Interviewer: How does a binder grip a surface where acidic and basic side chains, which favor water, crowd around a few hydrophobic ones? That is the problem at this site on a winged helix-turn-helix transcriptional regulator from Bacillota.

The target: MKNERKDLIVKYIEVNDCITNKEARKLLGLADSTTKRMLNEMVKEDILKIEGERKARKYLLSKR

The starting nanobody: QVQLVESGGGLVQAGGSLRLSCAASRSISSIYSMGWYRQAPGKQRELVADIYRFGYTYYADSVKGRFTIARDNAKNTAYLQMNSLKPEDTAVYYCNARLYGRDGKQLWGQGTQVTVSS

Computed backbone of the complex, before any changes:
């Protein structure tokens, strides 16, 4: 199966403007560590950017 | 400036097939979704199909099972295989691409006519 999980994150942000780790974990039904790794990969790929720190951390579509 | 270049439309008899293509005029790594909308005379433009970078696809109910969308990310090109065409599929088909990193910018093709005769 292809990794459509990243596509679902992008679709969520198109509607909701951002996503938190907790929201991504619930959206995808994944463990915390798997979710964190995927989100970090998407940041490294310049698909997402991080805004805020700690509990306020959220991910947006990159504006570069 | 980037443009979407569309091809593959035309006239076909009912039951026939057409394959639409849509390519970015320059290489862009930031396209996360490509797809087609269509607009028949007197109707609003509707989403027909789209495909996301990692393979998630959407199809309108009216085309499910007859149309297949595919994407070549290296070429920034999408293909819409349209089988079992019906007169109701007659419309101008517009390629669309959505990009991240530029405030959610969308690109639109100029449209290609698909006419299905009975």
């Amino acid at each position: 199966m292809k990794n459509e999980r990243k596509d679902l994150i992008v679709k969520y942000i198109e509607v909701n403007d951002c996503i938190t780790n907790k929201e991504a974990r619930k959206l995808l039904g994944l463990a915390d560590s798997t979710t964190k790794r995927m989100l970090n990969e998407m940041v490294k790929e310049d698909i997402l950017k991080i805004e805020g720190e700690r509990k306020a951390r959220k991910y947006l579509l990159s504006k570069r | 400036q980037v443009q979407l270049v569309e091809s593959g439309g035309g006239l076909v008899q009912a039951g026939g097939s057409l394959r639409l293509s849509c390519a970015a005029s320059r290489s862009i790594s930031s396209i996360y979704s490509m797809g087609w909308y269509r607009q028949a005379p007197g109707k609003q433009r509707e989403l027909v199909a789209d495909i996301y970078r990692f393979g998630y696809t959407y199809y309108a109910d009216s085309v499910k099972g007859r149309f297949t969308i595919a994407r070549d990310n290296a070429k920034n090109t999408a293909y819409l295989q349209m089988n079992s065409l019906k007169p109701e599929d007659t419309a101008v088909y517009y390629c669309n691409a959505r990009l991240y990193g530029r405030d959610g910018k969308q690109l639109w093709g100029q449209g290609t006519q698909v006419t299905v005769s009975s």

Designer: The structures here are modeled, so every effect on binding is a prediction, not a measurement. Numbering runs sequentially along each chain, not by an antibody scheme. Initially, the binder's CDR1 and CDR2 loops meet the target helix spanning Asn3 to Glu14, while CDR3 reaches target Glu14, Ile47 and Leu61.

Interviewer: In CDR2, Tyr52 touches target Asp7 and Lys11 and hydrogen-bonds to Glu14. Binder Arg53 and Phe54 make backbone hydrogen bonds to target Asp7, and the phenyl ring lies against Asn3, Lys6, Asp7 and Ile47. Is Y52K with R53H and F54N bad news for binding?

Designer: Yes, predicted binding suffers badly. No reliable pose emerges. Losing two aromatic rings may remove essential packing, though the effects cannot be separated.

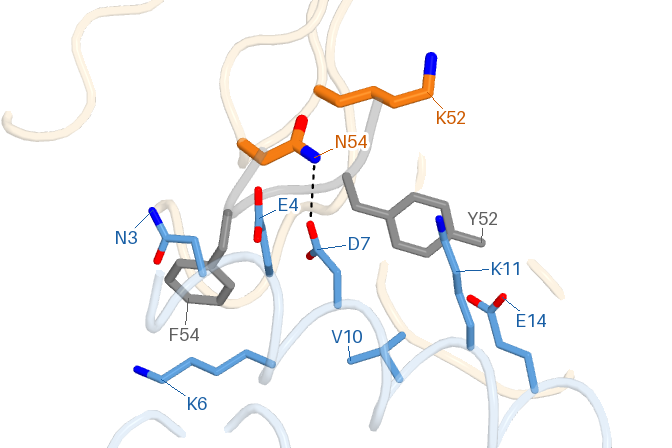
F54N and Y52K near target Asp7, Lys11 and Glu14, with old side chains gray, new ones orange and target residues blue. In every panel, a dashed line is a polar contact in that particular model; a bond that most other predictions lack is treated as absent in the text.

Interviewer: CDR3's Tyr100 rests on target Ile47 and Leu61. Should I prioritize Y100I?

Designer: Yes, predicted binding rises, and this becomes the reference, the design to build on and compare against. Ile100 meets target Ile47 and Ser62. Binder Tyr32 shifts from target Glu14 to Asp7 and Ile47, hydrogen-bonding to Asp7, while binder Arg53 loses its backbone bond. A smaller hydrophobe may let the loops settle better.

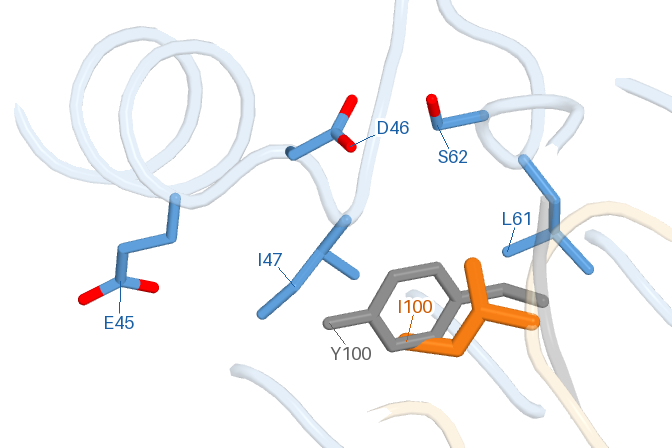
Y100I beside target Ile47, Leu61 and Ser62.

Interviewer: Near that Ile47 contact, binder Arg102 leans on target Arg64. Should I100D with R102F go into affinity maturation?

Designer: No, the pair seems to undermine modeled binding severely, leaving no dependable pose. Aspartate beside hydrophobic Ile47 is one plausible cost.

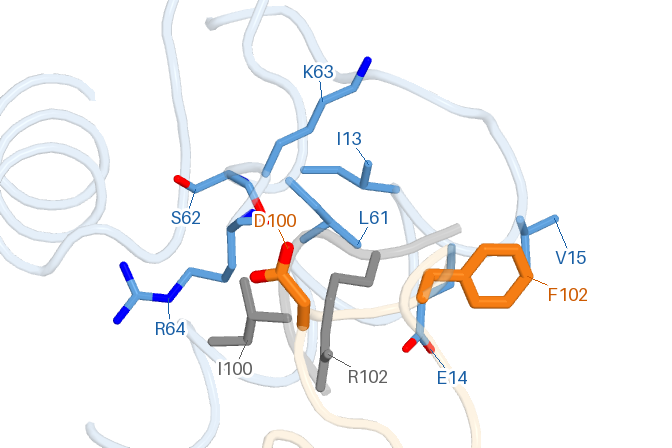
R102F and I100D overlaid on the reference pose, near target Leu61 through Arg64.

Interviewer: Binder Arg53 now grazes target Asp7 and Ile47. Binder Tyr56 covers target Asp7, Leu8 and Lys11, and CDR3's Gly101 shares a backbone hydrogen bond with target Ser62. After R53I, Y56W and G101A, how well does it bind?

Designer: Much less well, by prediction, with no clear placement. Added bulk or altered loop shape could be responsible.

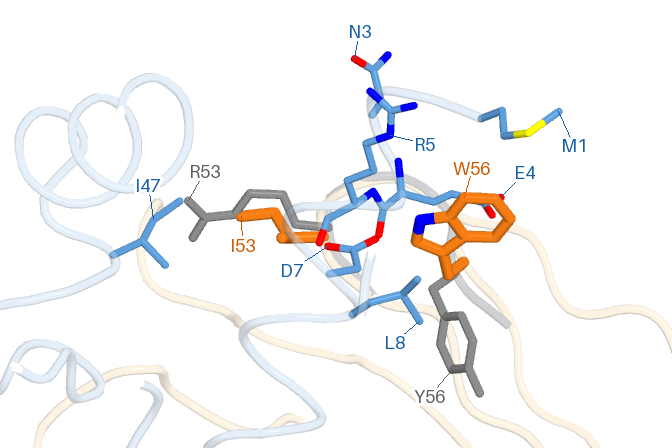
Y56W and R53I overlaid on the reference pose, near target Asp7, Leu8 and Ile47.

Interviewer: Binder Phe54 spans the target's helix and its loop residue Ile47. Would you keep F54V or drop it?

Designer: Drop it; computed binding falls sharply, and the pose is uncertain. Valine is hydrophobic too, but probably too short to bridge those surfaces.

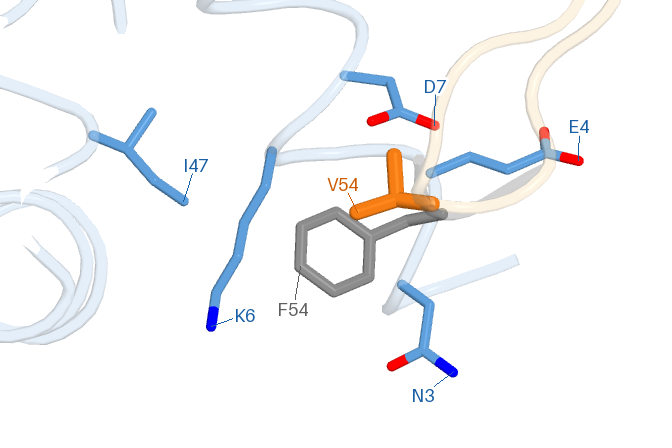
F54V overlaid on the reference pose, near target Asn3, Lys6, Asp7 and Ile47.

Interviewer: Binder Tyr52 lies along target Asp7, Val10, Lys11 and Glu14, and binder Gly55 bonds to Asp7 through its backbone. Does Y52R with G55R bind less well than the reference?

Designer: Yes, far less well in the model, which finds no convincing pose. Despite the acids nearby, arginines might crowd the turn or repel target Lys11.

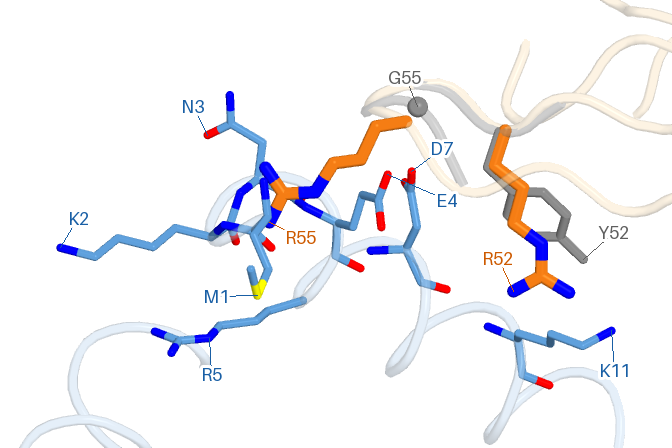
Y52R and G55R overlaid on the reference pose, near target Glu4, Asp7 and Lys11.

Interviewer: Is Y56K with R102E bad news? It replaces the ring over target Leu8 and Lys11 and the arginine against target Arg64.

Designer: Yes, expected binding suffers greatly, and no pose is trustworthy. Lysine might be repelled by target Lys11, but either replacement could be responsible.

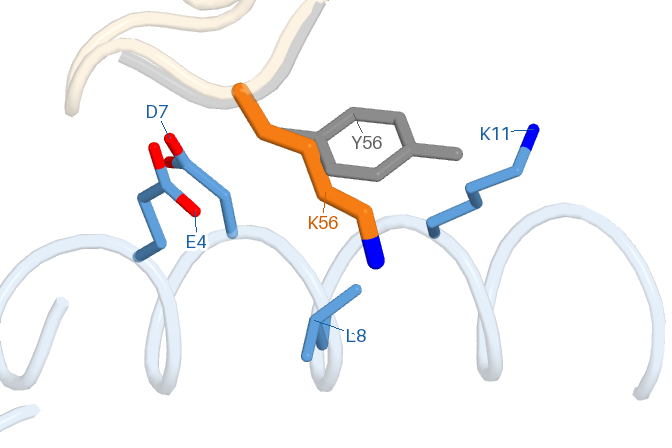
Y56K overlaid on the reference pose, near target Asp7, Leu8 and Lys11.

Interviewer: Binder Tyr52 hydrogen-bonds to target Glu14, while Tyr58 in CDR2 has no lasting contact. Should I prioritize Y52M with Y58S?

Designer: Yes, predicted binding rises, and both enter the reference. Met52 retains target Asp7, Val10 and Lys11 but gives up Glu14, while Ser58 brushes Lys11. Flexible methionine may fit the helix better, though neither replacement is isolated.

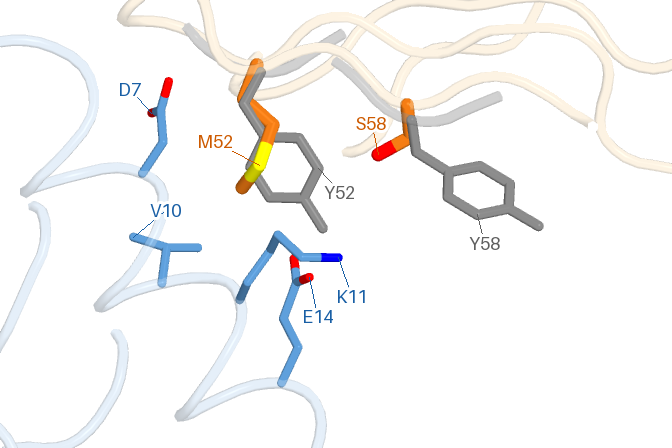
Y52M and Y58S beside target Asp7, Val10, Lys11 and Glu14.

Interviewer: CDR3's Arg98 forms a salt bridge with target Glu14, and its Ile100 now only skims target Ile47 and Ser62 through Arg64. Should R98G with I100R go into maturation?

Designer: No, modeled binding drops steeply, without a settled pose. The salt bridge is removed, and an arginine two positions along apparently cannot compensate.

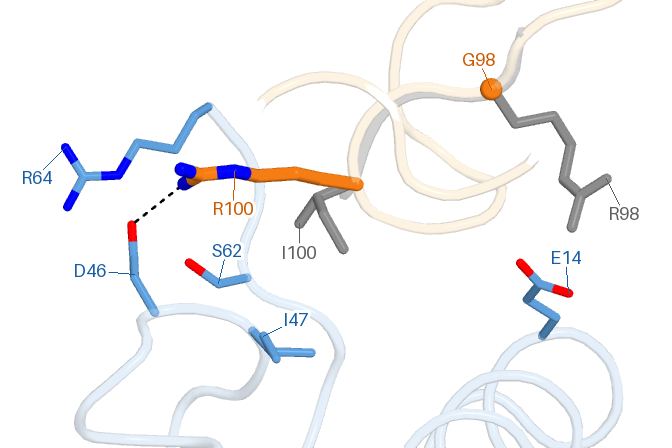
I100R and R98G near target Glu14, Ile47 and Arg64.

Interviewer: CDR1's Tyr32 touches target Val10 and Ile47 and, like binder Gly55, hydrogen-bonds to target Asp7. How is binding after Y32E and G55L?

Designer: It is predicted to be far weaker, with no credible placement. Glutamate could repel Asp7, and leucine could strain a turn suited to glycine.

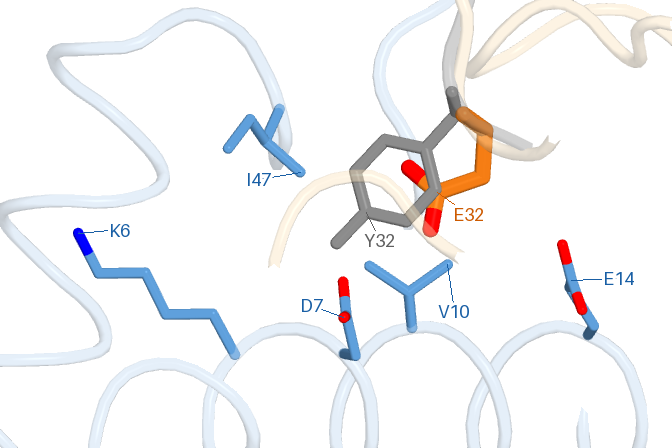
Y32E near target Asp7, Val10 and Ile47.

Interviewer: Binder Met52 contacts target Asp7, Val10 and Lys11. Would you keep M52F combined with R98G and I100R, which again replace the salt-bridging arginine and the lightly touching isoleucine?

Designer: Drop it; predicted binding suffers heavily, and the pose is unresolved. The CDR3 pair already fares poorly, so this says little about phenylalanine.

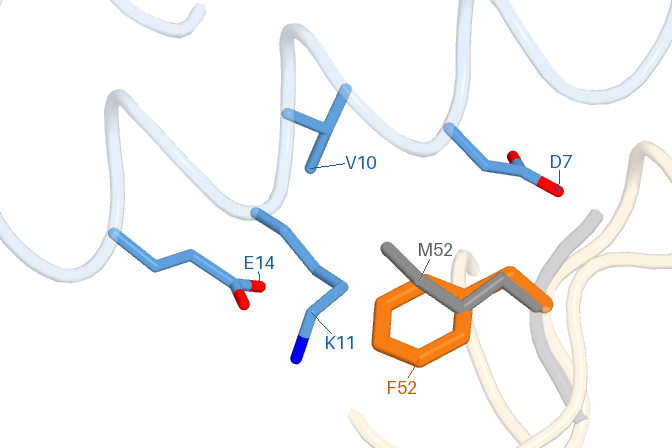
M52F overlaid on the reference pose, near target Asp7, Val10 and Lys11.

Interviewer: Binder Tyr32, Phe54 and Tyr56 all press around target Asp7. Does the variant with Y32L, F54L and Y56N bind less well?

Designer: Yes, far less well by prediction, and it sits differently. Leu32 meets target Leu27, Leu54 meets target Glu4, Leu8 and Leu28, and Asn56 just reaches Leu28. The rings may jointly help set the original orientation.

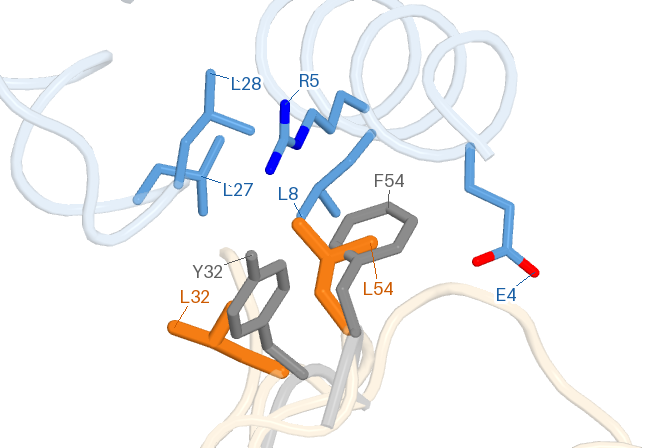
F54L and Y32L near target Leu8, Leu27 and Leu28, with the reference overlaid on the variant's pose.

Interviewer: CDR1's Ser30 grazes target Arg64. Binder Tyr56 covers target Asp7, Leu8 and Lys11, while binder Ile100 makes only glancing contacts. Is combining S30T, Y56L and I100L bad news?

Designer: No, good news: predicted binding rises, and all three join the reference. Thr30 rests against target Arg64, Leu56 against target Asp7 and Leu8 with its backbone bond intact, and Leu100 against target Ile47 and Leu61. Binder Ser58 gains a hydrogen bond to target Lys11, while binder Tyr32 leaves Ile47. Better nonpolar fit is plausible, but no single replacement earns the credit.

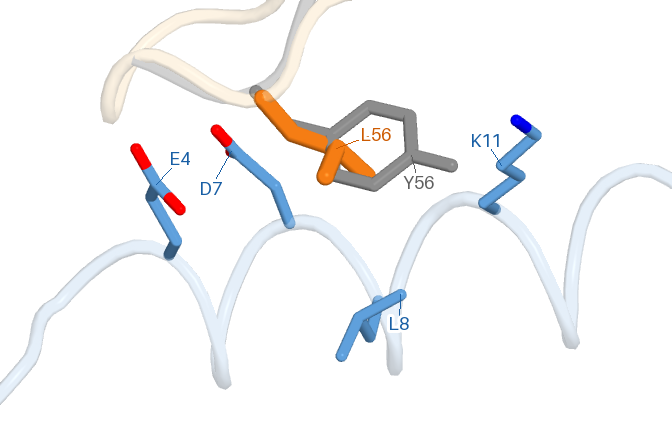
Y56L beside target Asp7, Leu8 and Lys11.

Interviewer: Binder Arg53 hardly contacts target Asp7 and Ile47. Should I prioritize R53S?

Designer: No, computed binding falls a long way. The pose changes, and Ser53 finds no stable partner. The contacts don't explain so large a loss; arginine may support the loop's shape.

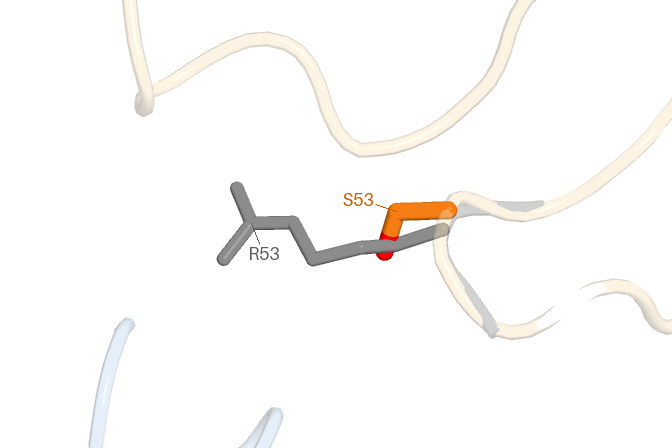
R53S, with the reference overlaid on the variant's pose.

Interviewer: Binder Phe54 still sits among target Asn3, Lys6, Asp7 and Ile47. Should F54N alone go into maturation?

Designer: No, it seems to undermine predicted binding drastically, and no reliable pose remains. A small polar amide probably cannot replace the ring's broad packing surface.

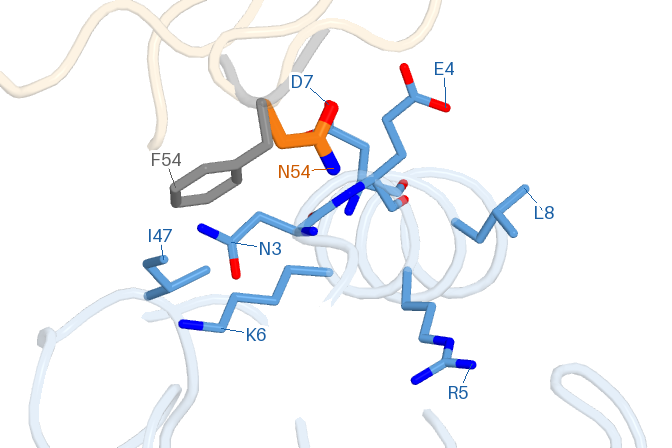
F54N overlaid on the reference pose, near target Asn3, Lys6, Asp7 and Ile47.

Interviewer: Binder Arg102 lies against target Leu60, Leu61 and Lys63 and bonds to Leu61's backbone, close to the positive charges of Lys49 and Lys63. How is binding after R102Q?

Designer: About the same, by prediction, so the reference keeps arginine. Gln102 retains target Leu60 and Leu61 and hydrogen-bonds to the backbones of target Asp17 and Leu61. Relief from repulsion may offset the lost Lys63 contact.

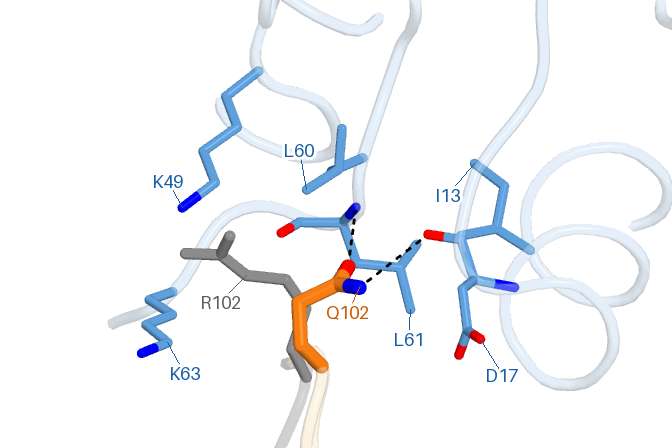
R102Q near target Asp17, Lys49, Leu60, Leu61 and Lys63.

Interviewer: Binder Ser58 hydrogen-bonds to target Lys11, binder Gly101 skims target Leu61 and Ser62, and binder Arg102 holds those strand contacts. Would you keep S58E with G101A and R102I?

Designer: Drop it; predicted binding suffers greatly. Yet Glu58 forms a salt bridge with target Lys11, Ala101 touches target Lys63, and Ile102 pairs backbones with Lys63. Losing the Leu60 and Leu61 contacts may outweigh these gains, but the cause is unclear.

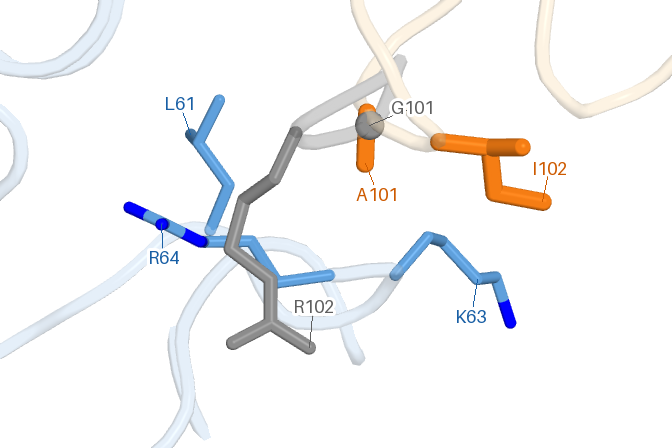
R102I and G101A near target Leu61, Lys63 and Arg64, with the reference overlaid on the variant's pose.

Interviewer: Which design comes out best overall?

Designer: The one carrying S30T, Y52M, Y56L, Y58S and Y100L. It is predicted to bind far better than the start, with a confidently modeled interface.

Its sequence: QVQLVESGGGLVQAGGSLRLSCAASRSISTIYSMGWYRQAPGKQRELVADIMRFGLTSYADSVKGRFTIARDNAKNTAYLQMNSLKPEDTAVYYCNARLLGRDGKQLWGQGTQVTVSS

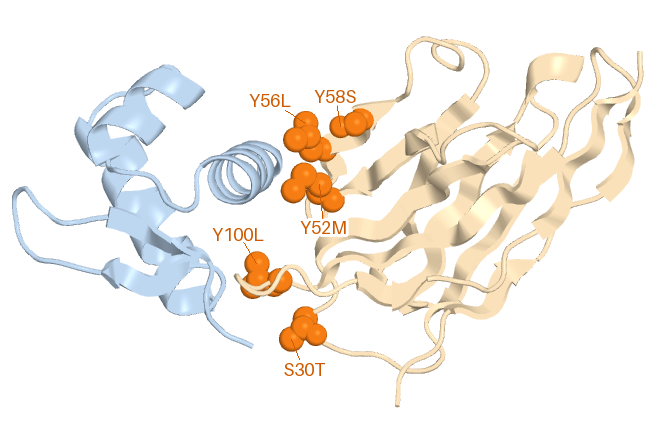
The final complex, with the target pale blue, the binder pale orange and side chains that differ from the start as orange spheres.

Interviewer: What does this target want from a binder?

Designer: The predictions favor surrounding target Asp7 with hydrogen bonds, from binder Tyr32 and the backbone of binder residues 54 to 56. They favor nonpolar packing around that center: the binder's aromatic Phe54, its Met52 and Leu56 along the helix, and an aliphatic residue at 100 against target Ile47. At the edges, binder Arg98 pairs with target Glu14, Ser58 with target Lys11, and Thr30 with target Arg64. Binder position 102 accepts arginine or glutamine, both bonding to the target's backbone.

The clearest things to avoid in the binder are shrinking Phe54 and putting serine at 53. New charges at 32, 52, 56 or 100, larger residues at Gly55 or Gly101, and loss of Arg98 also look unfavorable, though that evidence comes only from combined replacements.